User: A phenylalanine lies among the strands of this site on the Cupin type-2 domain-containing protein from Actinomycetes. How does the starting minibinder meet it?

Target: MSKHTVQESVVSLGLNEELPIVEGSTTSRTLLDNPLLRVVMFTFDTGQLLTTHSSPRAVVVTILEGQMEFVLDGEPHLMDAGDVLYMAPDAPHALTAKSPCRMQLVMVDPQQ

Starting binder: QSLLGFVYNSLQLIKKLNPDVEVSLDPKPGDPKAYVTLPSGEERVLPLNKYSDDSAKSIDGIFEIEDKLEELLN

The two are predicted to dock like this:
Amino acid sequence: MSKHTVQESVVSLGLNEELPIVEGSTTSRTLLDNPLLRVVMFTFDTGQLLTTHSSPRAVVVTILEGQMEFVLDGEPHLMDAGDVLYMAPDAPHALTAKSPCRMQLVMVDPQQ
Amino acid sequence: QSLLGFVYNSLQLIKKLNPDVEVSLDPKPGDPKAYVTLPSGEERVLPLNKYSDDSAKSIDGIFEIEDKLEELLN
């Protein structure tokens, strides 16, 4: 069940303080979850990773801080802060933090 | 990061956002559990034995665990 309705506006402030990069850890927080889309903030310490997997959702990934190696459809991409990547539904992907990182996801289920 | 490390951090965030609940993690090998105690005194539990370290290493696995932890507040 979604936490918000599509009609509810959400503002999330102070995230750098609320969601610090934690030594040796991956953290995440859902910032918005309504029937239209889900927005999530991740933090990764250096060397943290997500292994190869796929998702039925369409995902826009934005690197807000740090350097992330993102492997998409078997092709490696070294992403720096400000870089954006779009993952099509079911595209295989993996990622590894090359430095402490912040990564934002906007996720859409294509079969709404 | 490990499953238990991820769950621990998730529980700390729940406590931060819901100061009136209590949270704890039982790391018992083979039968780890997350606990949330509501302001009423009701204790809710999420067994973690169906998850592994790999569950905390995919986007969908992370979301399932977070969603299950949040459900304990309902």
């Amino acid at each position: 069940m979604s936490k918000h309705t599509v009609q509810e506006s959400v503002v999330s402030l102070g995230l750098n303080e609320e969601l610090p990069i934690v030594e040796g850890s991956t953290t995440s927080r859902t910032l918005l979850d309504n029937p239209l889309l889900r927005v999530v903030m991740f933090t990764f310490d250096t060397g943290q990773l997500l292994t190869t997997h796929s998702s039925p959702r369409a995902v826009v990934v934005t690197i807000l801080e740090g350097q992330m190696e993102f492997v998409l459809d078997g092709e490696p991409h070294l992403m720096d802060a400000g870089d954006v990547l779009y993952m099509a539904p079911d595209a295989p992907h993996a990622l590894t933090a090359k430095s402490p990182c912040r990564m934002q996801l906007v996720m859409v289920d294509p079969q709404q | 990061q490990s499953l238990l490390g991820f769950v621990y951090n998730s529980l700390q965030l729940i406590k931060k956002l819901n100061p009136d609940v209590e949270v704890s993690l039982d790391p018992k090998p083979g039968d780890p559990k997350a606990y949330v105690t509501l302001p009423s005194g009701e204790e809710r539990v999420l067994p973690l034995n169906k998850y592994s370290d790999d569950s905390a290493k995919s986007i969908d696995g992370i979301f399932e665990i977070e969603d299950k932890l949040e459900e304990l507040l309902n």

Advisor: The binder's third helix covers that residue, target Phe42, with Ile62 and Phe63, while its first helix lies against target Leu19 and Arg29. All structures and binding effects here are computed, not measured.

User: Binder Asn9 grazes target Val22 and Ser25, Leu13 rests on target Leu19, and Lys57 shares a backbone hydrogen bond with target Thr51. What about Asn9 to Arg, Leu13 to Thr and Lys57 to Arg together?

Advisor: This mutant is predicted to bind more weakly, so the start remains the incumbent, the best design so far. It has no reliable placement on the target, so contacts cannot explain the loss.

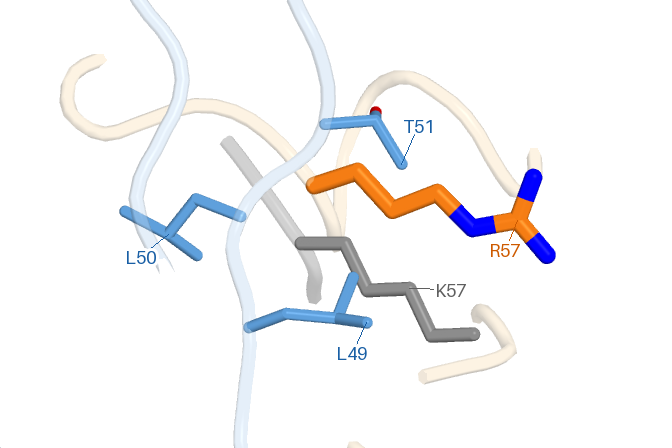
Lys57 to Arg, with the old side chain gray, the new one orange, and target Leu49, Leu50 and Thr51 blue. Throughout, dashed lines are the polar contacts of just the one model drawn; the description keeps to bonds found in a majority of the models.

User: Binder Ser10 has no steady partner, and Ile62 touches target Phe42. What of Ser10 to Gln with Ile62 to Leu?

Advisor: The pair is predicted to stabilize the complex, and both carry forward. Gln10 hydrogen-bonds to the backbone of target Ser28, and Leu62 reaches target Leu50 as well as Phe42. Better reach at either position could be responsible.

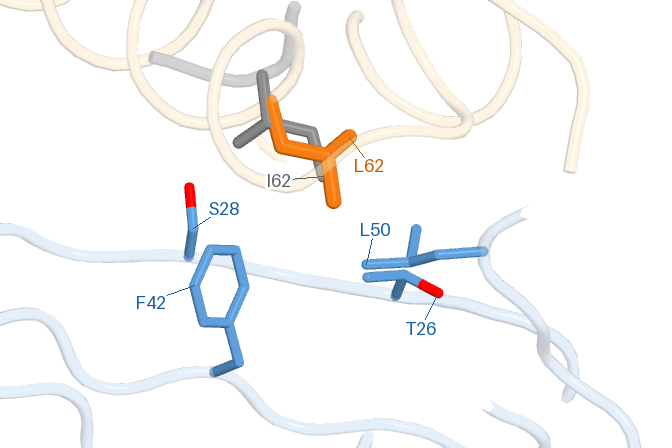
Ile62 to Leu near target Phe42 and Leu50.

User: Binder Leu17 lies against target Glu18 and Arg29. How does Leu17 to Arg fare?

Advisor: It is predicted to strengthen binding and is kept. Arg17 still leans on target Arg29 despite their like charges, perhaps offset by nearby Glu18. Binder Leu13 also shifts from target Leu19 to Thr27, so the cause is uncertain.

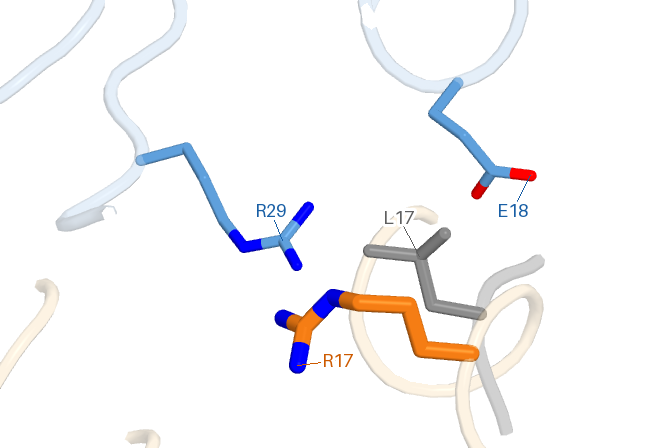
Leu17 to Arg beside target Glu18 and Arg29.

User: Besides that Leu13 contact, binder Glu66 hydrogen-bonds to target Thr30, and Asp67 forms salt bridges with target Lys3 and Arg38. What about Leu13 to Glu, Glu66 to Phe and Asp67 to Arg?

Advisor: Together they are predicted to destabilize the complex greatly, and the incumbent stays. No dependable pose emerges. Lost polar contacts may matter, but no single mutation can be blamed.

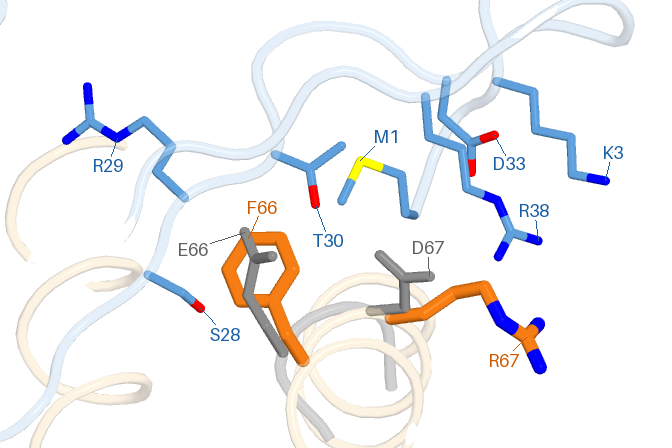
Glu66 to Phe and Asp67 to Arg near target Thr30, Asp33 and Arg38.

User: Binder Gln10 holds the backbone of target Ser28, and Leu62 sits on target Phe42 and Leu50. What follows from Gln10 to Lys with Leu62 to Met?

Advisor: Much weaker binding is predicted, so neither is kept. The binder's position is too uncertain to show why.

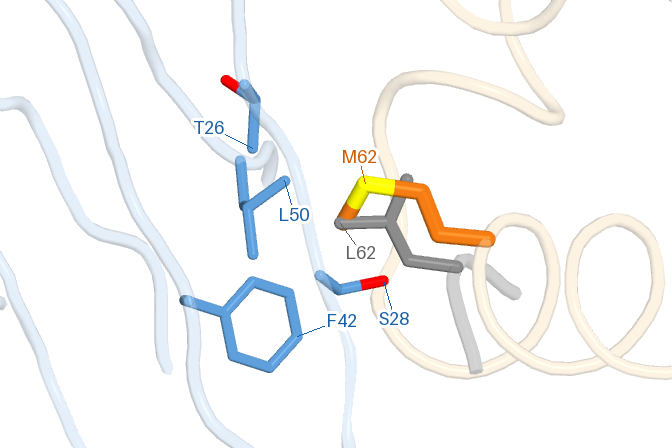
Leu62 to Met near target Phe42 and Leu50.

User: And Gln10 to Tyr with Arg17 to Tyr, replacing the partners of target Ser28 and Arg29?

Advisor: These are predicted to weaken binding sharply and are dropped. Two bulky rings may be hard to accommodate, though there is no trustworthy pose to confirm it.

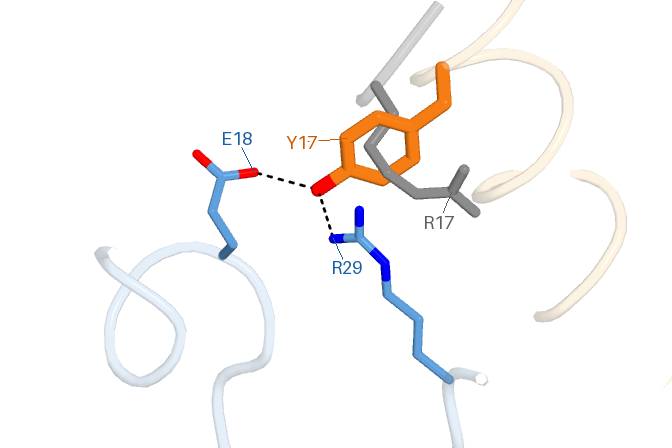
Arg17 to Tyr beside target Glu18 and Arg29.

User: Binder Ala56, in the second helix, only brushes target Leu50. What does Ala56 to Val do?

Advisor: The mutant is predicted to bind more tightly and becomes the incumbent. Val56 still scarcely meets the target. Binder Gln10 gains packing against target Ser28, so the effect may be indirect.

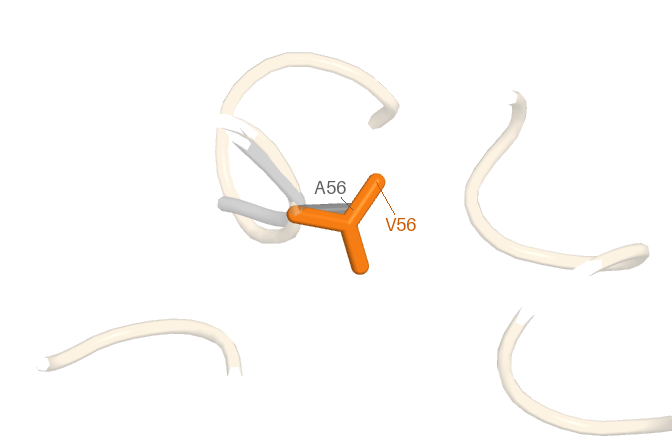
Ala56 to Val, with no target residue close enough to draw.

User: What about Leu62 to Glu, at the contact with target Phe42 and Leu50?

Advisor: It is predicted to destabilize the complex severely, so leucine stays. Glu62 hydrogen-bonds to target Thr26 and still touches Phe42, but loses Leu50. One hydrogen bond probably cannot repay placing a charge among nonpolar side chains.

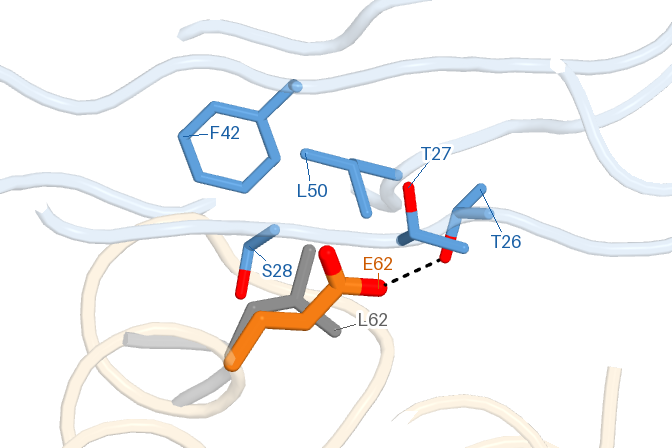
Leu62 to Glu among target Thr26, Phe42 and Leu50.

User: Binder Asp67 pairs with target Arg38 but sits near the like-charged target Asp33. What of Asp67 to Glu?

Advisor: Predicted binding is essentially unchanged, and the incumbent stands. Glu67 trades the salt bridge for packing against target Lys3, while any repulsion from Asp33 presumably persists.

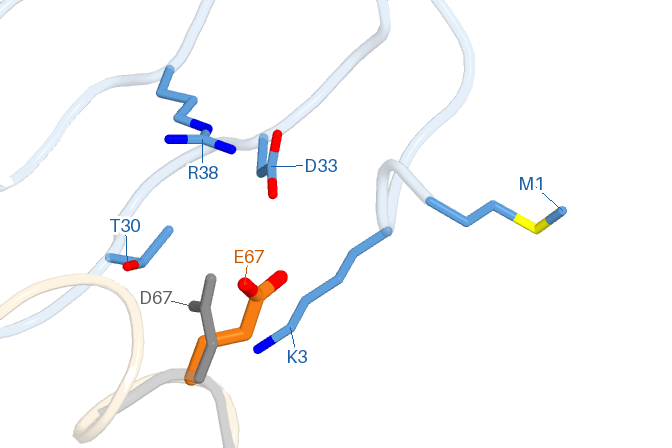
Asp67 to Glu near target Lys3, Asp33 and Arg38.

User: Binder Phe6 lies across target Thr26, Thr27 and Ser28. How does Phe6 to Ser fare?

Advisor: The mutation is predicted to weaken binding and is not kept. Ser6 makes no lasting contact, and binder Lys57 loses its backbone bond to target Thr51. Serine is probably too small to cover the strand.

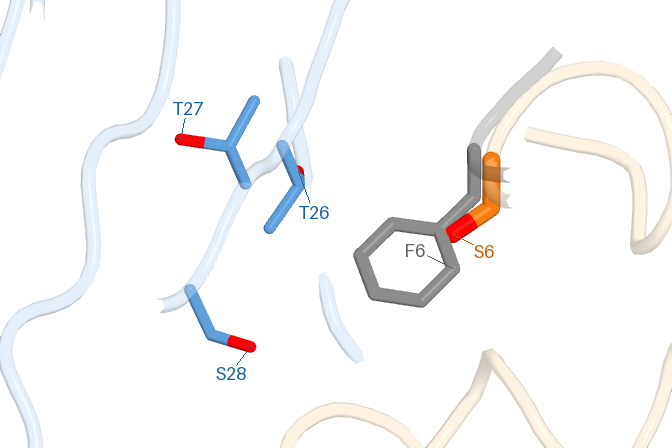
Phe6 to Ser over target Thr26, Thr27 and Ser28.

User: And Leu62 to Ile, restoring the starting residue where leucine meets target Phe42 and Leu50?

Advisor: This mutant is predicted to bind more weakly, so Leu62 remains. Ile62 keeps target Phe42 but misses Leu50. The two side chains are the same size, which suggests that the position of the branch matters.

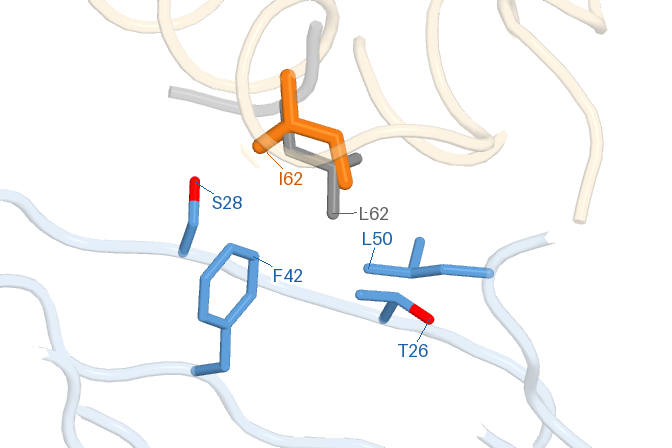
Leu62 to Ile near target Phe42 and Leu50.

User: What about Asp67 to Arg alone, beside target Asp33 and Arg38?

Advisor: It is predicted to stabilize the complex and joins the incumbent. Arg67 forms a salt bridge with target Asp33 and rests against Thr30. Turning repulsion into attraction plausibly outweighs losing the bridge to target Arg38 and approaching the positive Lys3.

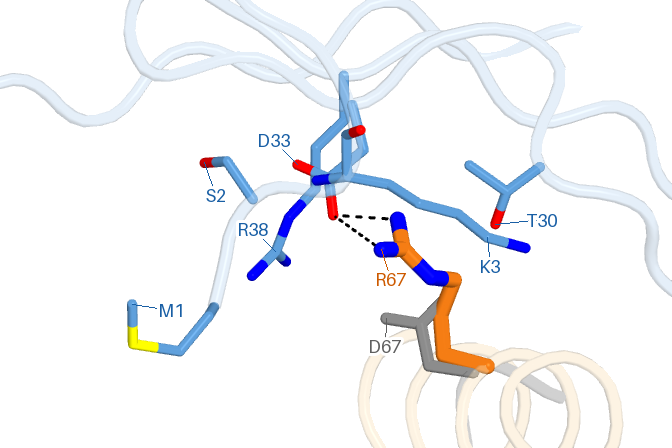
Asp67 to Arg near target Lys3, Thr30 and Asp33.

User: Binder Glu66 lies along target Ser28, Arg29 and Thr30, hydrogen-bonding to the last through both its backbone and side chain. What does Glu66 to Leu do?

Advisor: Binding is predicted to weaken greatly, so glutamate stays. Leu66 touches the same three residues but cannot make those hydrogen bonds, suggesting that packing alone is insufficient here.

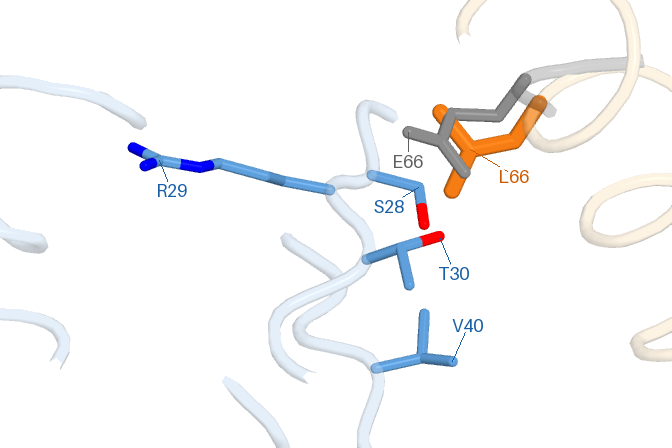
Glu66 to Leu along target Ser28, Arg29 and Thr30.

User: On that same target strand, what of Gln10 to Arg with Glu66 to Asn?

Advisor: The mutant is predicted to bind far more weakly and is set aside. Arg10 retains the bond to the backbone of target Ser28, while Asn66 touches only Ser28. Asparagine may be too short to reach target Thr30, although either mutation could contribute.

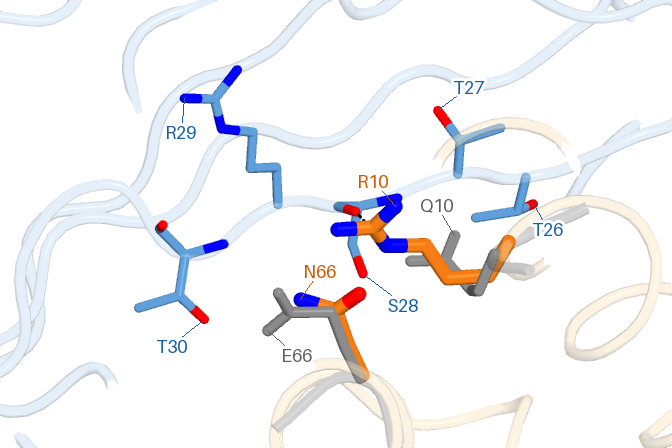
Glu66 to Asn and Gln10 to Arg near target Ser28 and Thr30.

User: What about Gln10 to Ser alone, given that glutamine both packs against and hydrogen-bonds to target Ser28?

Advisor: This reversal is predicted to destabilize the complex, and Gln10 is retained. Ser10 finds no steady partner, probably because it cannot span the gap.

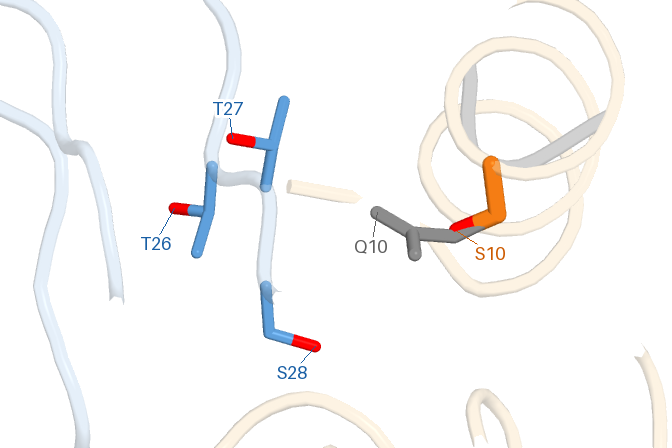
Gln10 to Ser near target Thr26, Thr27 and Ser28.

User: Binder Asn9 now hydrogen-bonds to target Ser25, Phe63 touches target Thr30, Arg38 and Val40, and Arg67 pairs with target Asp33. What about Asn9 to Thr, Phe63 to Leu and Arg67 to Glu?

Advisor: The combination is predicted to strengthen binding, and all three carry forward. Thr9 keeps target Ser25 and adds packing against Val22. Leu63 nestles among target Arg38, Val40, Phe42 and Met107. Glu67 gives up the salt bridge and faces target Asp33 with a like charge. Improved packing may outweigh that cost, but the contributions cannot be separated.

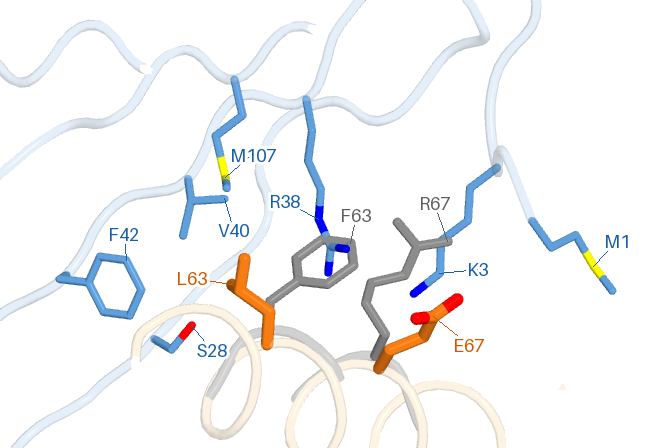
Phe63 to Leu and Arg67 to Glu near target Arg38, Val40, Phe42 and Met107.

User: Binder Gln10 still bonds to the backbone of target Ser28. How does Gln10 to Tyr fare alone?

Advisor: Weaker binding is predicted, leaving the incumbent in place. Tyr10 merely grazes target Ser28, and binder Phe6 loses its contact there too. The rigid ring probably cannot reproduce the amide's hydrogen-bond geometry.

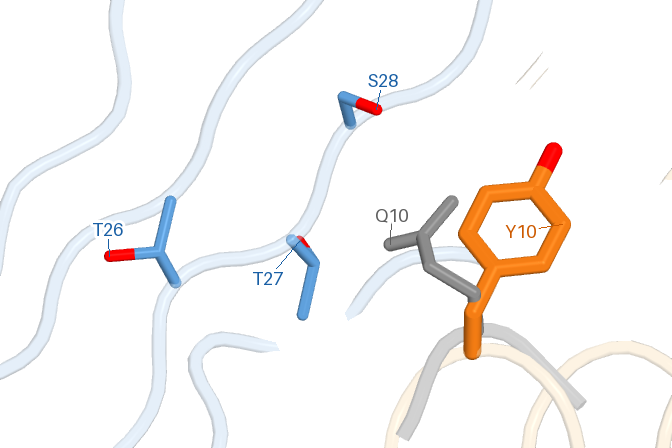
Gln10 to Tyr near target Thr26, Thr27 and Ser28.

User: Which design comes out best overall?

Advisor: The incumbent, which is predicted to bind far more tightly than the start, with a confidently modelled interface. It differs by Thr9, Gln10, Arg17, Val56, Leu62, Leu63 and Glu67.

Final binder: QSLLGFVYTQLQLIKKRNPDVEVSLDPKPGDPKAYVTLPSGEERVLPLNKYSDDSVKSIDGLLEIEEKLEELLN

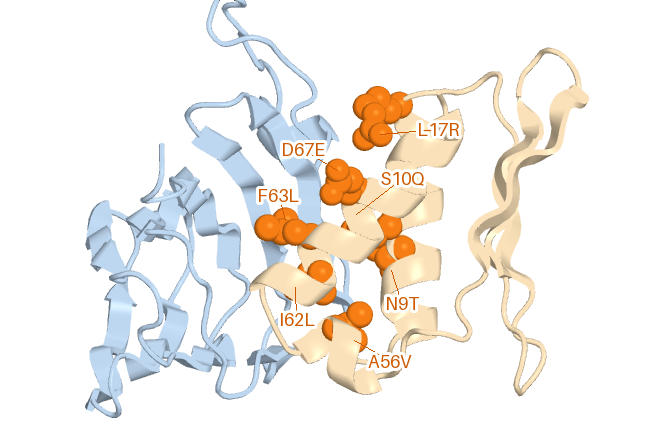
The final complex, with the target pale blue, the binder pale orange and side chains that differ from the start as orange spheres.

User: What does this target want from a binder?

Advisor: The predictions favor nonpolar side chains over target Phe42 and its neighbors: binder Ile59, which is never varied, Leu62 and Leu63. Along the target strand from Thr26 to Thr30, they favor a broad side chain at binder Phe6 and long hydrogen-bonding ones at Gln10 and Glu66. Binder Arg17 and Val56 also help, for less clear reasons. In single mutants, arginine is preferred at binder position 67, facing target Asp33, even though the best design carries glutamate.

They disfavor glutamate or isoleucine at binder position 62, leucine at 66, serine at 6, and serine or tyrosine at 10.